A site made of exposed β-strand backbone and broad hydrophobic patches, fringed with charges, poses a double chemical problem. A binder must replace the hydrogen bonds that the backbone makes to water, and it must cover the greasy side chains closely without stranding a polar group among them. Here that surface belongs to a gammaproteobacterial cobyric acid synthase, possibly a single domain of it, and the binder is a 67-residue miniprotein. All the structures are models, and every effect on binding is predicted by evaluating them, with nothing measured.

The target sequence is MKFRYLGPGETFSACDLIILPGSKSVRADLAWLRAQGWEQAILRHLRYGGKLIGLCGGFQMLGGSIHDPFGLEGEPGNSAGLGLLAIATTLARHKQLRNVTGRLALDEAPVSGYEIHTGVTSGEALERPAVHLDDRIEGALSADGQILGTYLHGLFESAPACNALLRWAGLREPQTPDYHQIRDANIDRLADAVAAHLDLAAIGRILAMDWPRR

The starting binder is MLEIIVSDDDDQGFRIAVLISAALADAPSGTPAGRLAQRISERGTATLEEFRLLMRLIEIEADERRR

The two are predicted to dock like this:
């Protein structure tokens, strides 16, 4: 799998999957994304049948509007979203939920992770969920099946869910090991490699877990 | 930042673009996610495990900053 980091102002090539990840400043990052010309690139990608995932703040960007009446992320105010899903979001302090399990709406692949809400999201698009949790629905899948939005964190950490998402985006025969079974050993190995060049104590605080000291 | 991942298969590969925050794009060396992205970019390739780790680090950084 090849990886390329594009700096500000660079144009990206045609791709199979776009991911809008979480953001600490959703309205500011959306404005910045627009300033790069990337809104038009997203719209073009969708016109050619490409897939789009919005995660947390990225999910909020997919809607029609984002409201910050208390200025949690800067100046109080409202912003137009990308207008891709019929939702609206009012930003709020985080409400962290416990670990959850469920199934992807795409193909019923099992998924696990943790759910953290960074706002109150409402709208008709929520009637078509991204995830069926044990006793409730979560997120949104667009009517044409091209756009998936969710507050669920760790979406790619489960091999069945990761393979299902990549297959949905057009990857043939993804070969993803079960991350949960490998997690303890591989996280330790990855932490060791990262700690040679990164602050392990900061990573441990960010992960909110007992990280082995190495 | 944008992540493009190309699979080595007969169909000319598979590409993912990850659109990151302006703050992470401006100062990648200041965060674990940014440092991982730069190291992977300098190498020109990532494993699927490295992609999954990057996504987790981005999620954690977004949550920490908003608490």
């Amino acid at each position: 799998m090849k990886f390329r980091y594009l700096g500000p102002g660079e144009t990206f090539s045609a791709c199979d999957l776009i991911i809008l990840p979480g953001s600490k400043s959703v309205r500011a990052d959306l404005a910045w994304l627009r300033a790069q010309g990337w809104e038009q690139a997203i719209l073009r990608h969708l016109r050619y049948g490409g897939k789009l995932i919005g995660l947390c703040g990225g999910f909020q960007m997919l809607g029609g509007s984002i409201h910050d009446p208390f200025g949690l992320e800067g100046e109080p105010g409202n912003s137009a979203g990308l207008g891709l899903l019929a939702i609206a979001t009012t930003l709020a302090r985080h409400k962290q939920l416990r670990n959850v399990t469920g199934r992807l709406a795409l193909d019923e692949a099992p998924v696990s992770g943790y759910e953290i809400h960074t706002g109150v999201t409402s709208g008709e698009a929520l009637e078509r969920p991204a995830v069926h949790l044990d006793d409730r629905i979560e997120g949104a899948l667009s009517a044409d099946g091209q756009i998936l939005g969710t507050y669920l964190h760790g979406l790619f950490e489960s091999a069945p869910a990761c393979n299902a998402l990549l297959r949905w985006a057009g990857l043939r025969e993804p070969q993803t090991p079960d991350y949960h079974q490998i997690r303890d050993a591989n996280i330790d190995r990855l932490a060791d490699a990262v700690a040679a060049h990164l602050d392990l104590a900061a990573i441990g605080r960010i992960l909110a877990m007992d990280w082995p000291r190495r | 930042m944008l992540e493009i991942i190309v699979s080595d298969d007969d169909d000319q590969g598979f590409r993912i673009a990850v659109l990151i925050s302006a703050a992470l794009a401006d100062a990648p060396s200041g965060t674990p996610a940014g440092r991982l992205a730069q190291r992977i970019s300098e190498r020109g390739t990532a494993t699927l495990e490295e992609f999954r780790l990057l996504m987790r680090l981005i999620e954690i950084e977004a949550d920490e900053r908003r608490r």

The binder has two strands followed by two helices. Its second strand pairs with the target's backbone from Asp16 to Ile19, its first helix rests on the target's Phe3, and its second helix runs past the target's Phe156 and His153. Each round mutates the best design so far, called the incumbent.

Round 1 combines Leu2Met, Arg15Met and Arg66Tyr. Binder Leu2 grazes target Arg4 and Tyr5, Arg66 grazes target Lys24, and Arg15 lies against target Cys15 while its backbone bonds to Asp16 and Leu17. The set is predicted to be neutral and is not kept. Met2 reaches target Phe3 and Tyr5, Tyr66 finds no lasting partner, and Met15 preserves the arginine's contacts, probably because those hydrogen bonds need only the main chain.

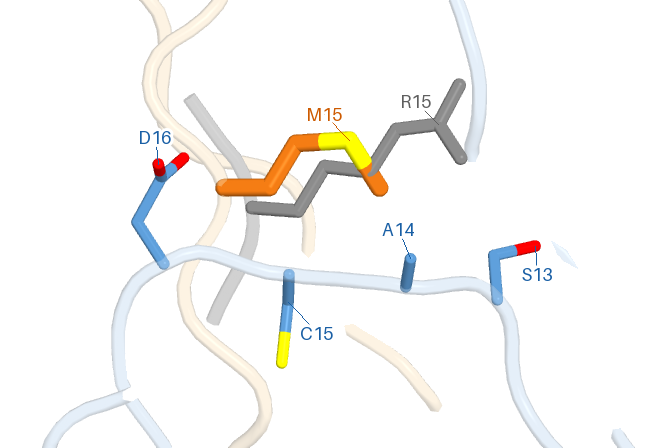
Arg15Met beside target Ser13, Ala14, Cys15 and Asp16, with the old side chain in gray, the new one in orange and target residues in blue. The close-ups each come from a single predicted structure, whose polar contacts are dashed; the description keeps to bonds found in a majority of the models.

Round 2 makes Ile40Leu in the first helix, where the isoleucine sits against target Phe3. Computed binding goes up, and this becomes the incumbent. Leu40 touches the same ring, and the backbone of binder Leu24 gains a hydrogen bond to target Tyr5. Leucine branches farther from the main chain and generally suits helices better, so it may settle more comfortably on the ring.

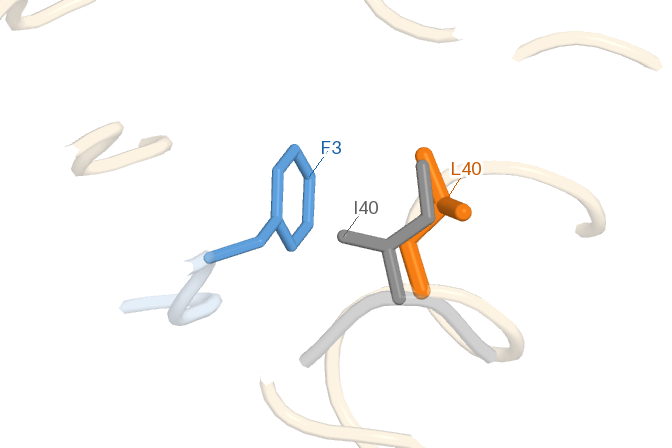
Ile40Leu with target Phe3.

Round 3 brings Glu3Ala, Leu19Trp and Gly44Pro. Binder Glu3 makes a salt bridge and backbone pairing with target Arg4, Leu19 nestles among target Ile18, Leu20, Trp38 and Ile42, and Gly44 pairs with the backbone of target Phe3. Together the mutations are predicted to be deleterious, and the incumbent stays. The binder shifts, and although Trp19 adds target Phe12 and Leu33, the bonds from positions 3 and 44 vanish. Alanine has no charge and proline no backbone NH, which could explain the loss, but the blame cannot be divided.

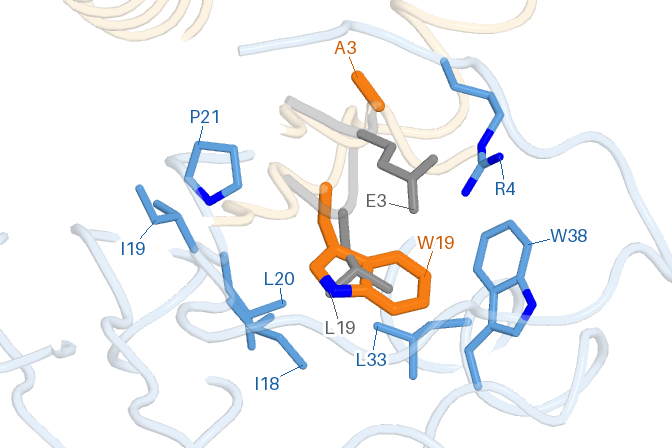
Leu19Trp and Glu3Ala with target Arg4, Ile18, Leu20, Leu33 and Trp38.

Round 4 tries Met1Gly, Ala25Ile and Thr45Lys. Binder Met1 pairs with the backbone of target Leu6 and touches Leu6, Phe12 and Trp38. Ala25 lies on target Trp32, while Thr45 skims the target's first three residues. Computed binding goes down, so the set is dropped. Gly1 loses the methionine's contacts, Ile25 moves to target Tyr5, Lys45 stays peripheral, and binder Ala22 lets go of target Asp29 and Trp32. Lost hydrophobic cover is a plausible cause, though no mutation is isolated.

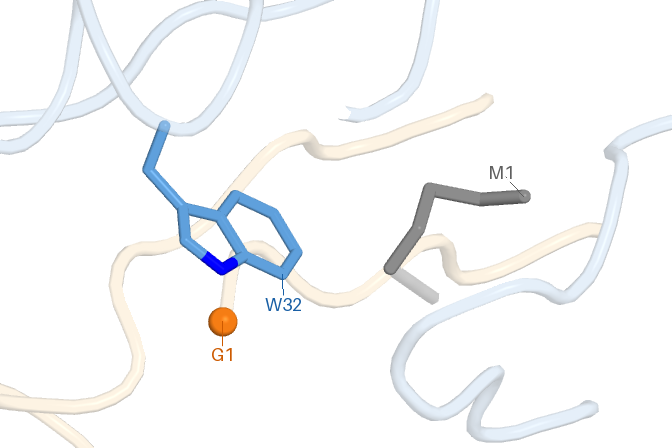
Met1Gly near target Trp32, with the old binder laid onto the new pose.

Round 5 tests Arg56Phe in the second helix, where the arginine in the incumbent's model only brushes target Glu157 and Trp211. The predicted effect is neutral, leaving Arg56 in place. The phenylalanine leans on Glu157, but a ring against a charged side chain probably has little to gain.

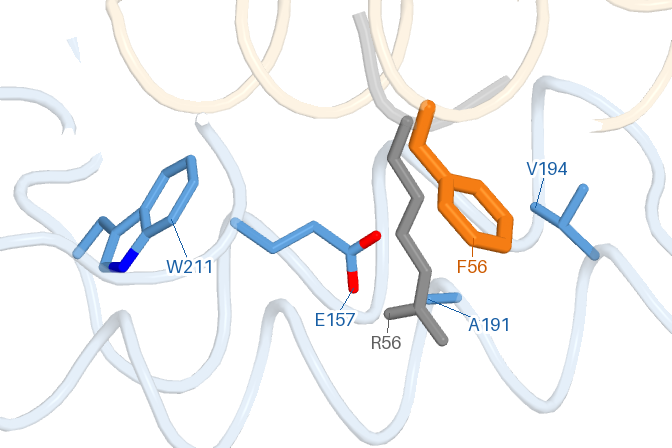
Arg56Phe with target Glu157, Ala191, Val194 and Trp211.

In round 6, Leu2Phe replaces a first-strand leucine that now contacts target Phe3 and Tyr5. Computed binding holds steady, and the incumbent stands. Phe2 keeps Tyr5 but gives up Phe3, suggesting that the larger side chain finds no extra surface to cover.

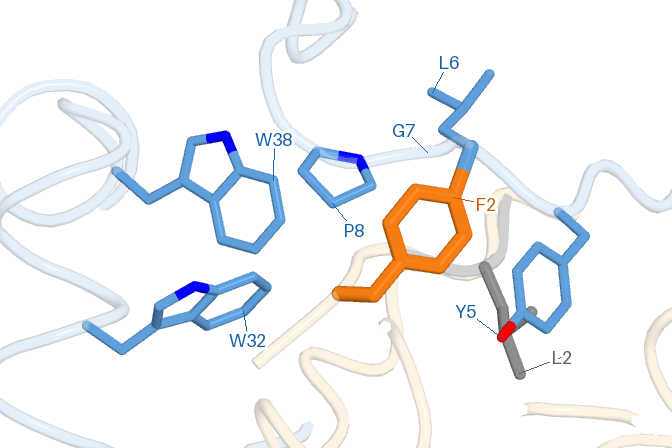
Leu2Phe with target Tyr5, Leu6, Pro8, Trp32 and Trp38, the old binder superimposed on the new pose.

Round 7 adds a hydroxyl group through Phe14Tyr. The binder's phenylalanine is lodged among target Asp16, Leu166, Ala169, Gly170 and Leu171. This mutation is predicted to be deleterious and is discarded. Tyr14 keeps most of those neighbors but loses Leu166. The hydroxyl probably fits poorly in this largely nonpolar pocket, where it would shed water without gaining a hydrogen bond to the target.

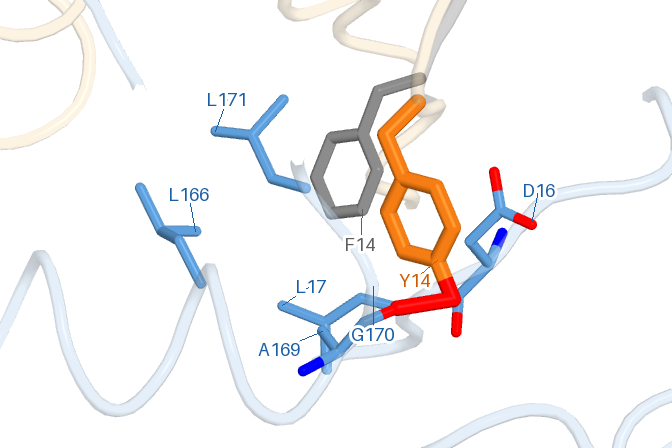
Phe14Tyr among target Asp16, Leu17, Leu166, Ala169, Gly170 and Leu171.

Round 8 changes the second strand with Ala17Val, Val18Ile and Leu19Ile. Binder Ala17 touches target Phe12, Val18 touches target Ile19 and Pro21, and Leu19 sits among target Ile18, Leu20, Trp38 and Ile42. The combination is predicted to be beneficial, and all three mutations enter the incumbent. Val17 additionally reaches target Cys15, the two isoleucines keep their predecessors' partners, and the backbone pairing survives. Side chains branched at the β-carbon favor strands, and slightly more bulk may tighten the packing, but the credit belongs to the set.

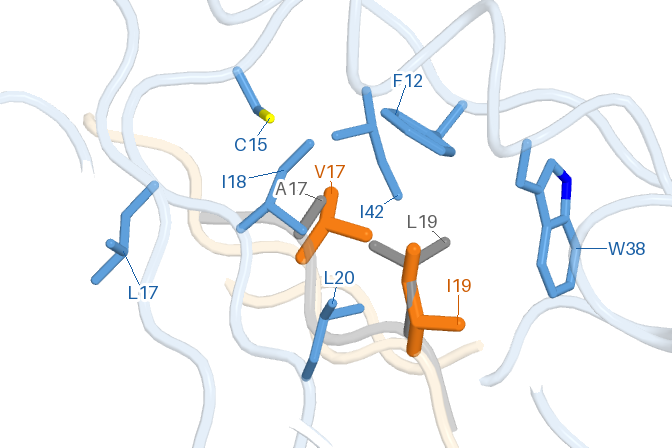
Leu19Ile and Ala17Val with target Phe12, Cys15, Ile18, Leu20, Trp38 and Ile42.

Round 9 applies Arg56Phe to this incumbent, in which the arginine forms a salt bridge with target Glu157. Computed binding is essentially unchanged, and the arginine is retained. Phe56 contacts both Glu157 and Trp211 of the target, so aromatic packing may roughly repay the lost ion pair.

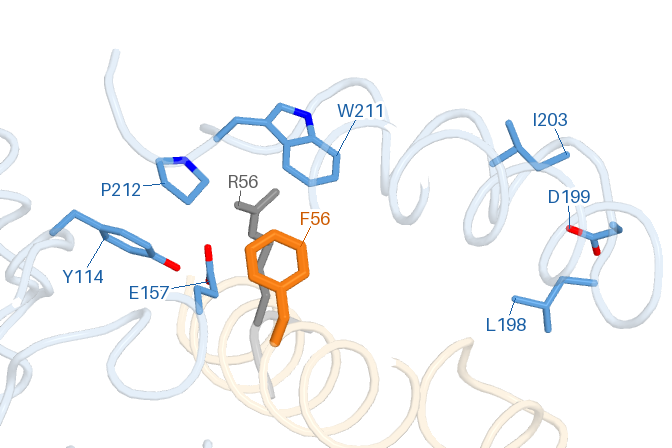
Arg56Phe with target Tyr114, Glu157, Leu198, Ile203 and Trp211.

Round 10 makes Arg43Thr in the first helix, where the binder's arginine lies near the like-charged target Arg189. The mutation is predicted to be neutral and is set aside. Thr43 has no consistent contact with the target. Any repulsion it relieves was probably weak, since water screens exposed charges.

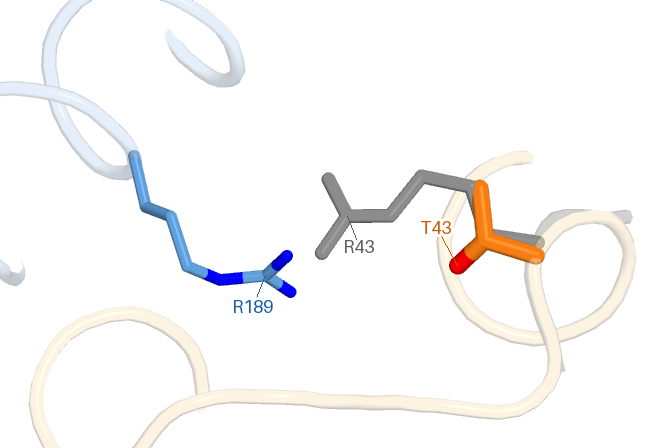
Arg43Thr with target Arg189.

Round 11 shortens an acidic side chain with Glu49Asp. The binder's glutamate touches and hydrogen-bonds to target Asn186. Computed binding stays level, so the incumbent is unchanged. Asp49 loses that bond and only grazes target Ile182, Arg183 and Asn186, while binder Arg52 gains a bond to the backbone of target Glu157. The original bond may be worth little, or the new one may offset it.

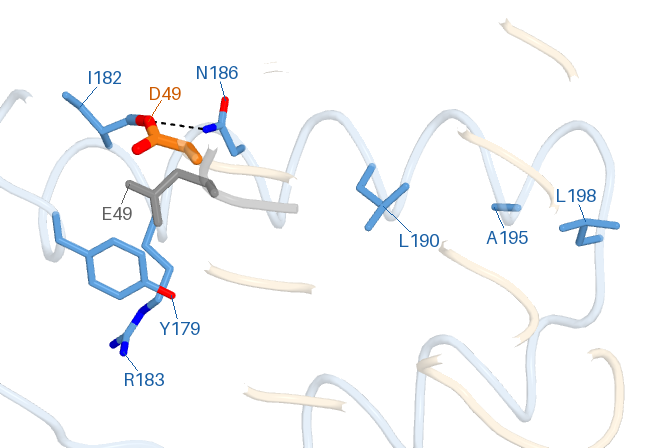
Glu49Asp with target Ile182, Arg183, Asn186 and Leu190.

Round 12 introduces Ser7Ile in the first strand, at a serine with no stable target contact. Computed binding goes up, giving a new incumbent. Ile7 packs against target Met1 and Phe3, and the pose shifts. Binder Met1 leaves target Leu6 and Thr11 for Trp32, and binder Leu2 meets target Asp29 and Trp32. A hydrophobic, strand-favoring residue plausibly anchors this strand, although the rearrangement may contribute as well.

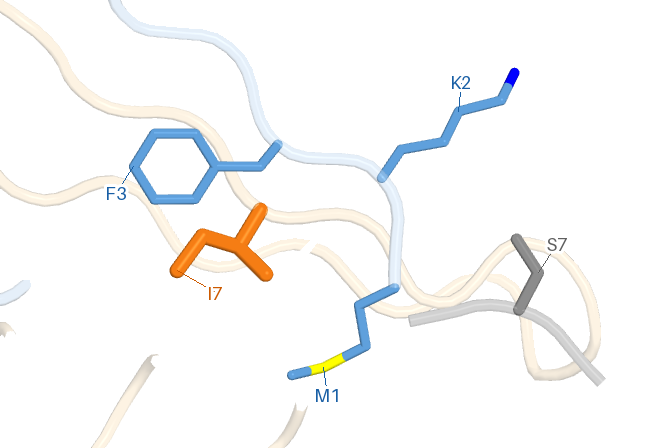
Ser7Ile with target Met1, Lys2 and Phe3, the old binder laid onto the new pose.

Round 13 reverses a charge with Glu3Lys. In the current pose, binder Glu3 rests on target Tyr5 and hydrogen-bonds to it. The reversal is predicted to be neutral and is not adopted. Lys3 loses the bond but still lies on the ring, which suggests that the hydrocarbon stem of either residue is enough.

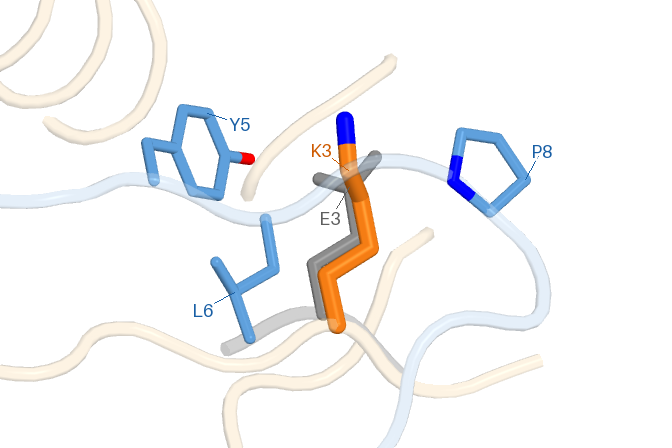
Glu3Lys with target Tyr5, Leu6 and Pro8.

Round 14 makes Ile19Leu, restoring the starting residue where the binder's isoleucine contacts target Phe12, Ile18, Leu20 and Trp38. Computed binding shows no clear change, and Ile19 stays. Leucine keeps the same partners and backbone pairing. The pocket seems to accept either shape, hinting that the predicted gain in round 8 owed more to position 17 or 18, though the pose has since moved.

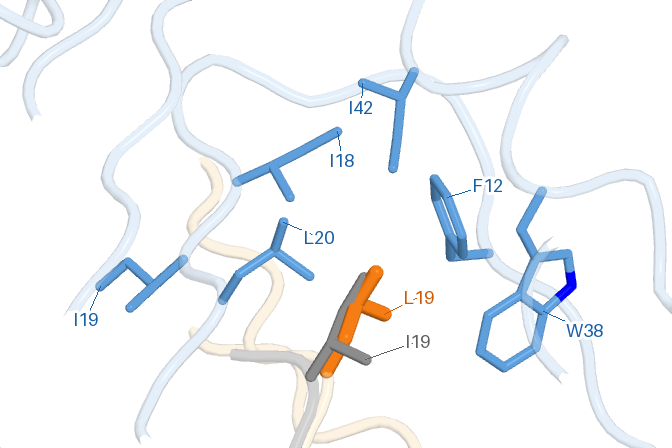
Ile19Leu among target Phe12, Ile18, Ile19, Leu20, Trp38 and Ile42.

Round 15 tests Met1Gly alone, with the binder's methionine now lying on target Pro8 and Trp32. The prediction is neutral, and the methionine is kept. Gly1 only skims target Asp29 and Trp32, so these terminal contacts appear dispensable. This does not settle round 4, when the methionine had different partners.

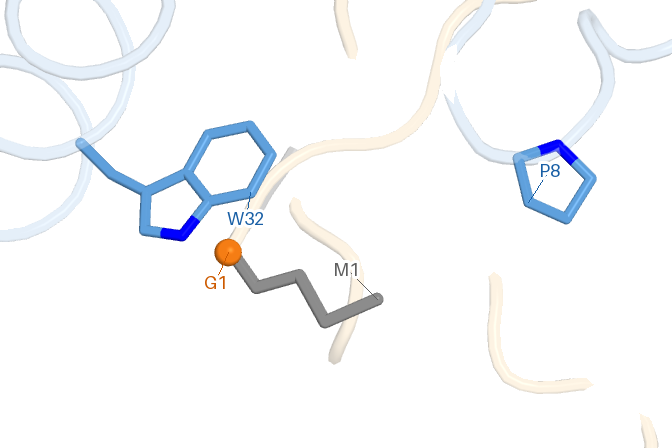
Met1Gly with target Pro8 and Trp32.

Round 16 makes Ile19Ala, at the binder residue surrounded by target Phe12, Ile18, Leu20 and Trp38. Computed binding goes down, and the mutation is rejected. Ala19 still pairs with the backbone of target Ile19 but loses all the side-chain packing, and binder Glu3 and Ser41 lose hydrogen bonds to target Tyr5. A methyl group probably leaves empty the space that leucine or isoleucine fills.

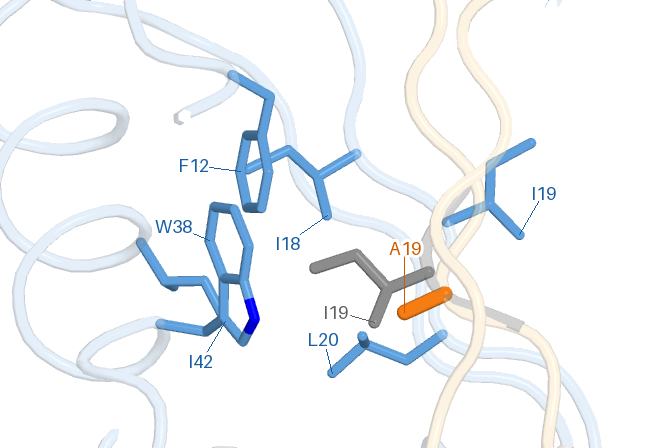
Ile19Ala among target Phe12, Ile18, Ile19, Leu20, Trp38 and Ile42.

Round 17 tries Leu2Val, where the binder's leucine now touches target Asp29, Trp32, Leu33 and Trp38. The mutation is predicted to be neutral, and the incumbent remains. Valine reaches the same residues, so a smaller hydrophobic group apparently suffices.

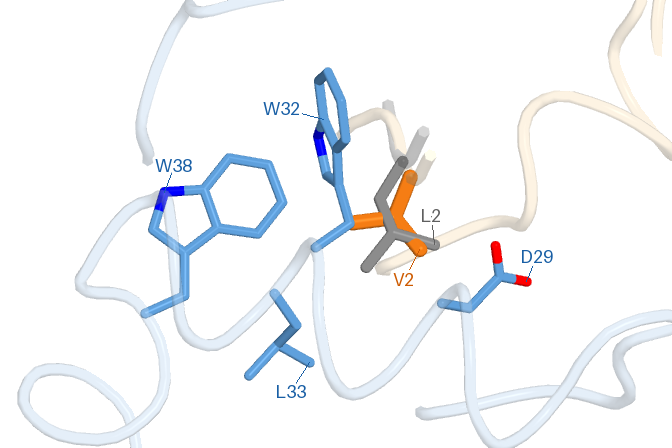
Leu2Val with target Asp29, Trp32, Leu33 and Trp38.

The best design overall is the incumbent from round 12, carrying Ser7Ile, Ala17Val, Val18Ile, Leu19Ile and Ile40Leu. Its predicted binding is far better than that of the start, and its interface is modelled with confidence.

Its sequence is MLEIIVIDDDDQGFRIVIIISAALADAPSGTPAGRLAQRLSERGTATLEEFRLLMRLIEIEADERRR

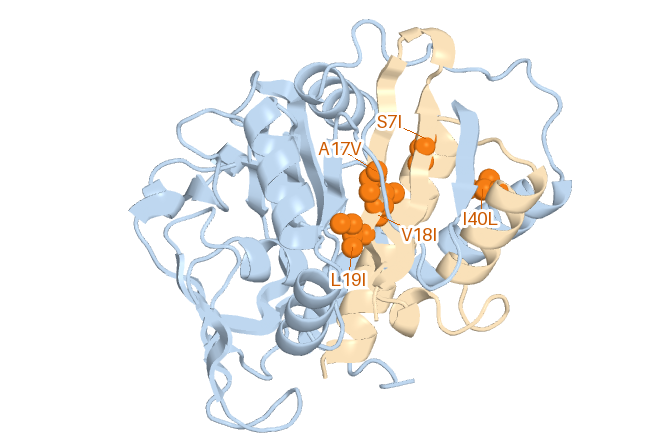
The whole final complex, with the target in pale blue, the binder in pale orange and side chains that differ from the start as orange spheres.

For this target, the predictions favor paired strands reinforced by well-fitted hydrophobic side chains. The backbone of binder positions 15, 17 and 19 bonds along target Asp16 to Ile19. Position 19 needs a substantial aliphatic residue, leucine or isoleucine, against target Phe12, Leu20 and Trp38, while Val17 and Ile18 are favored as part of a set. Position 14 prefers phenylalanine beside target Leu166, and Ile7 and Leu40 suit the patch around target Phe3. Binder Phe51 and Met55 also cover target Phe156, and Asp63 bonds to target His153, but these positions are untested.

The predictions argue against a hydroxyl on the ring at position 14 and against shrinking position 19 to alanine. Tryptophan at 19 and proline at 44 deserve caution, though they appear only together in one deleterious set. The substitutions made singly at positions 2, 43, 49 and 56, and at 1 and 3 in the final pose, barely move computed binding. The predicted gains come from hydrophobic residues on the two strands and over target Phe3.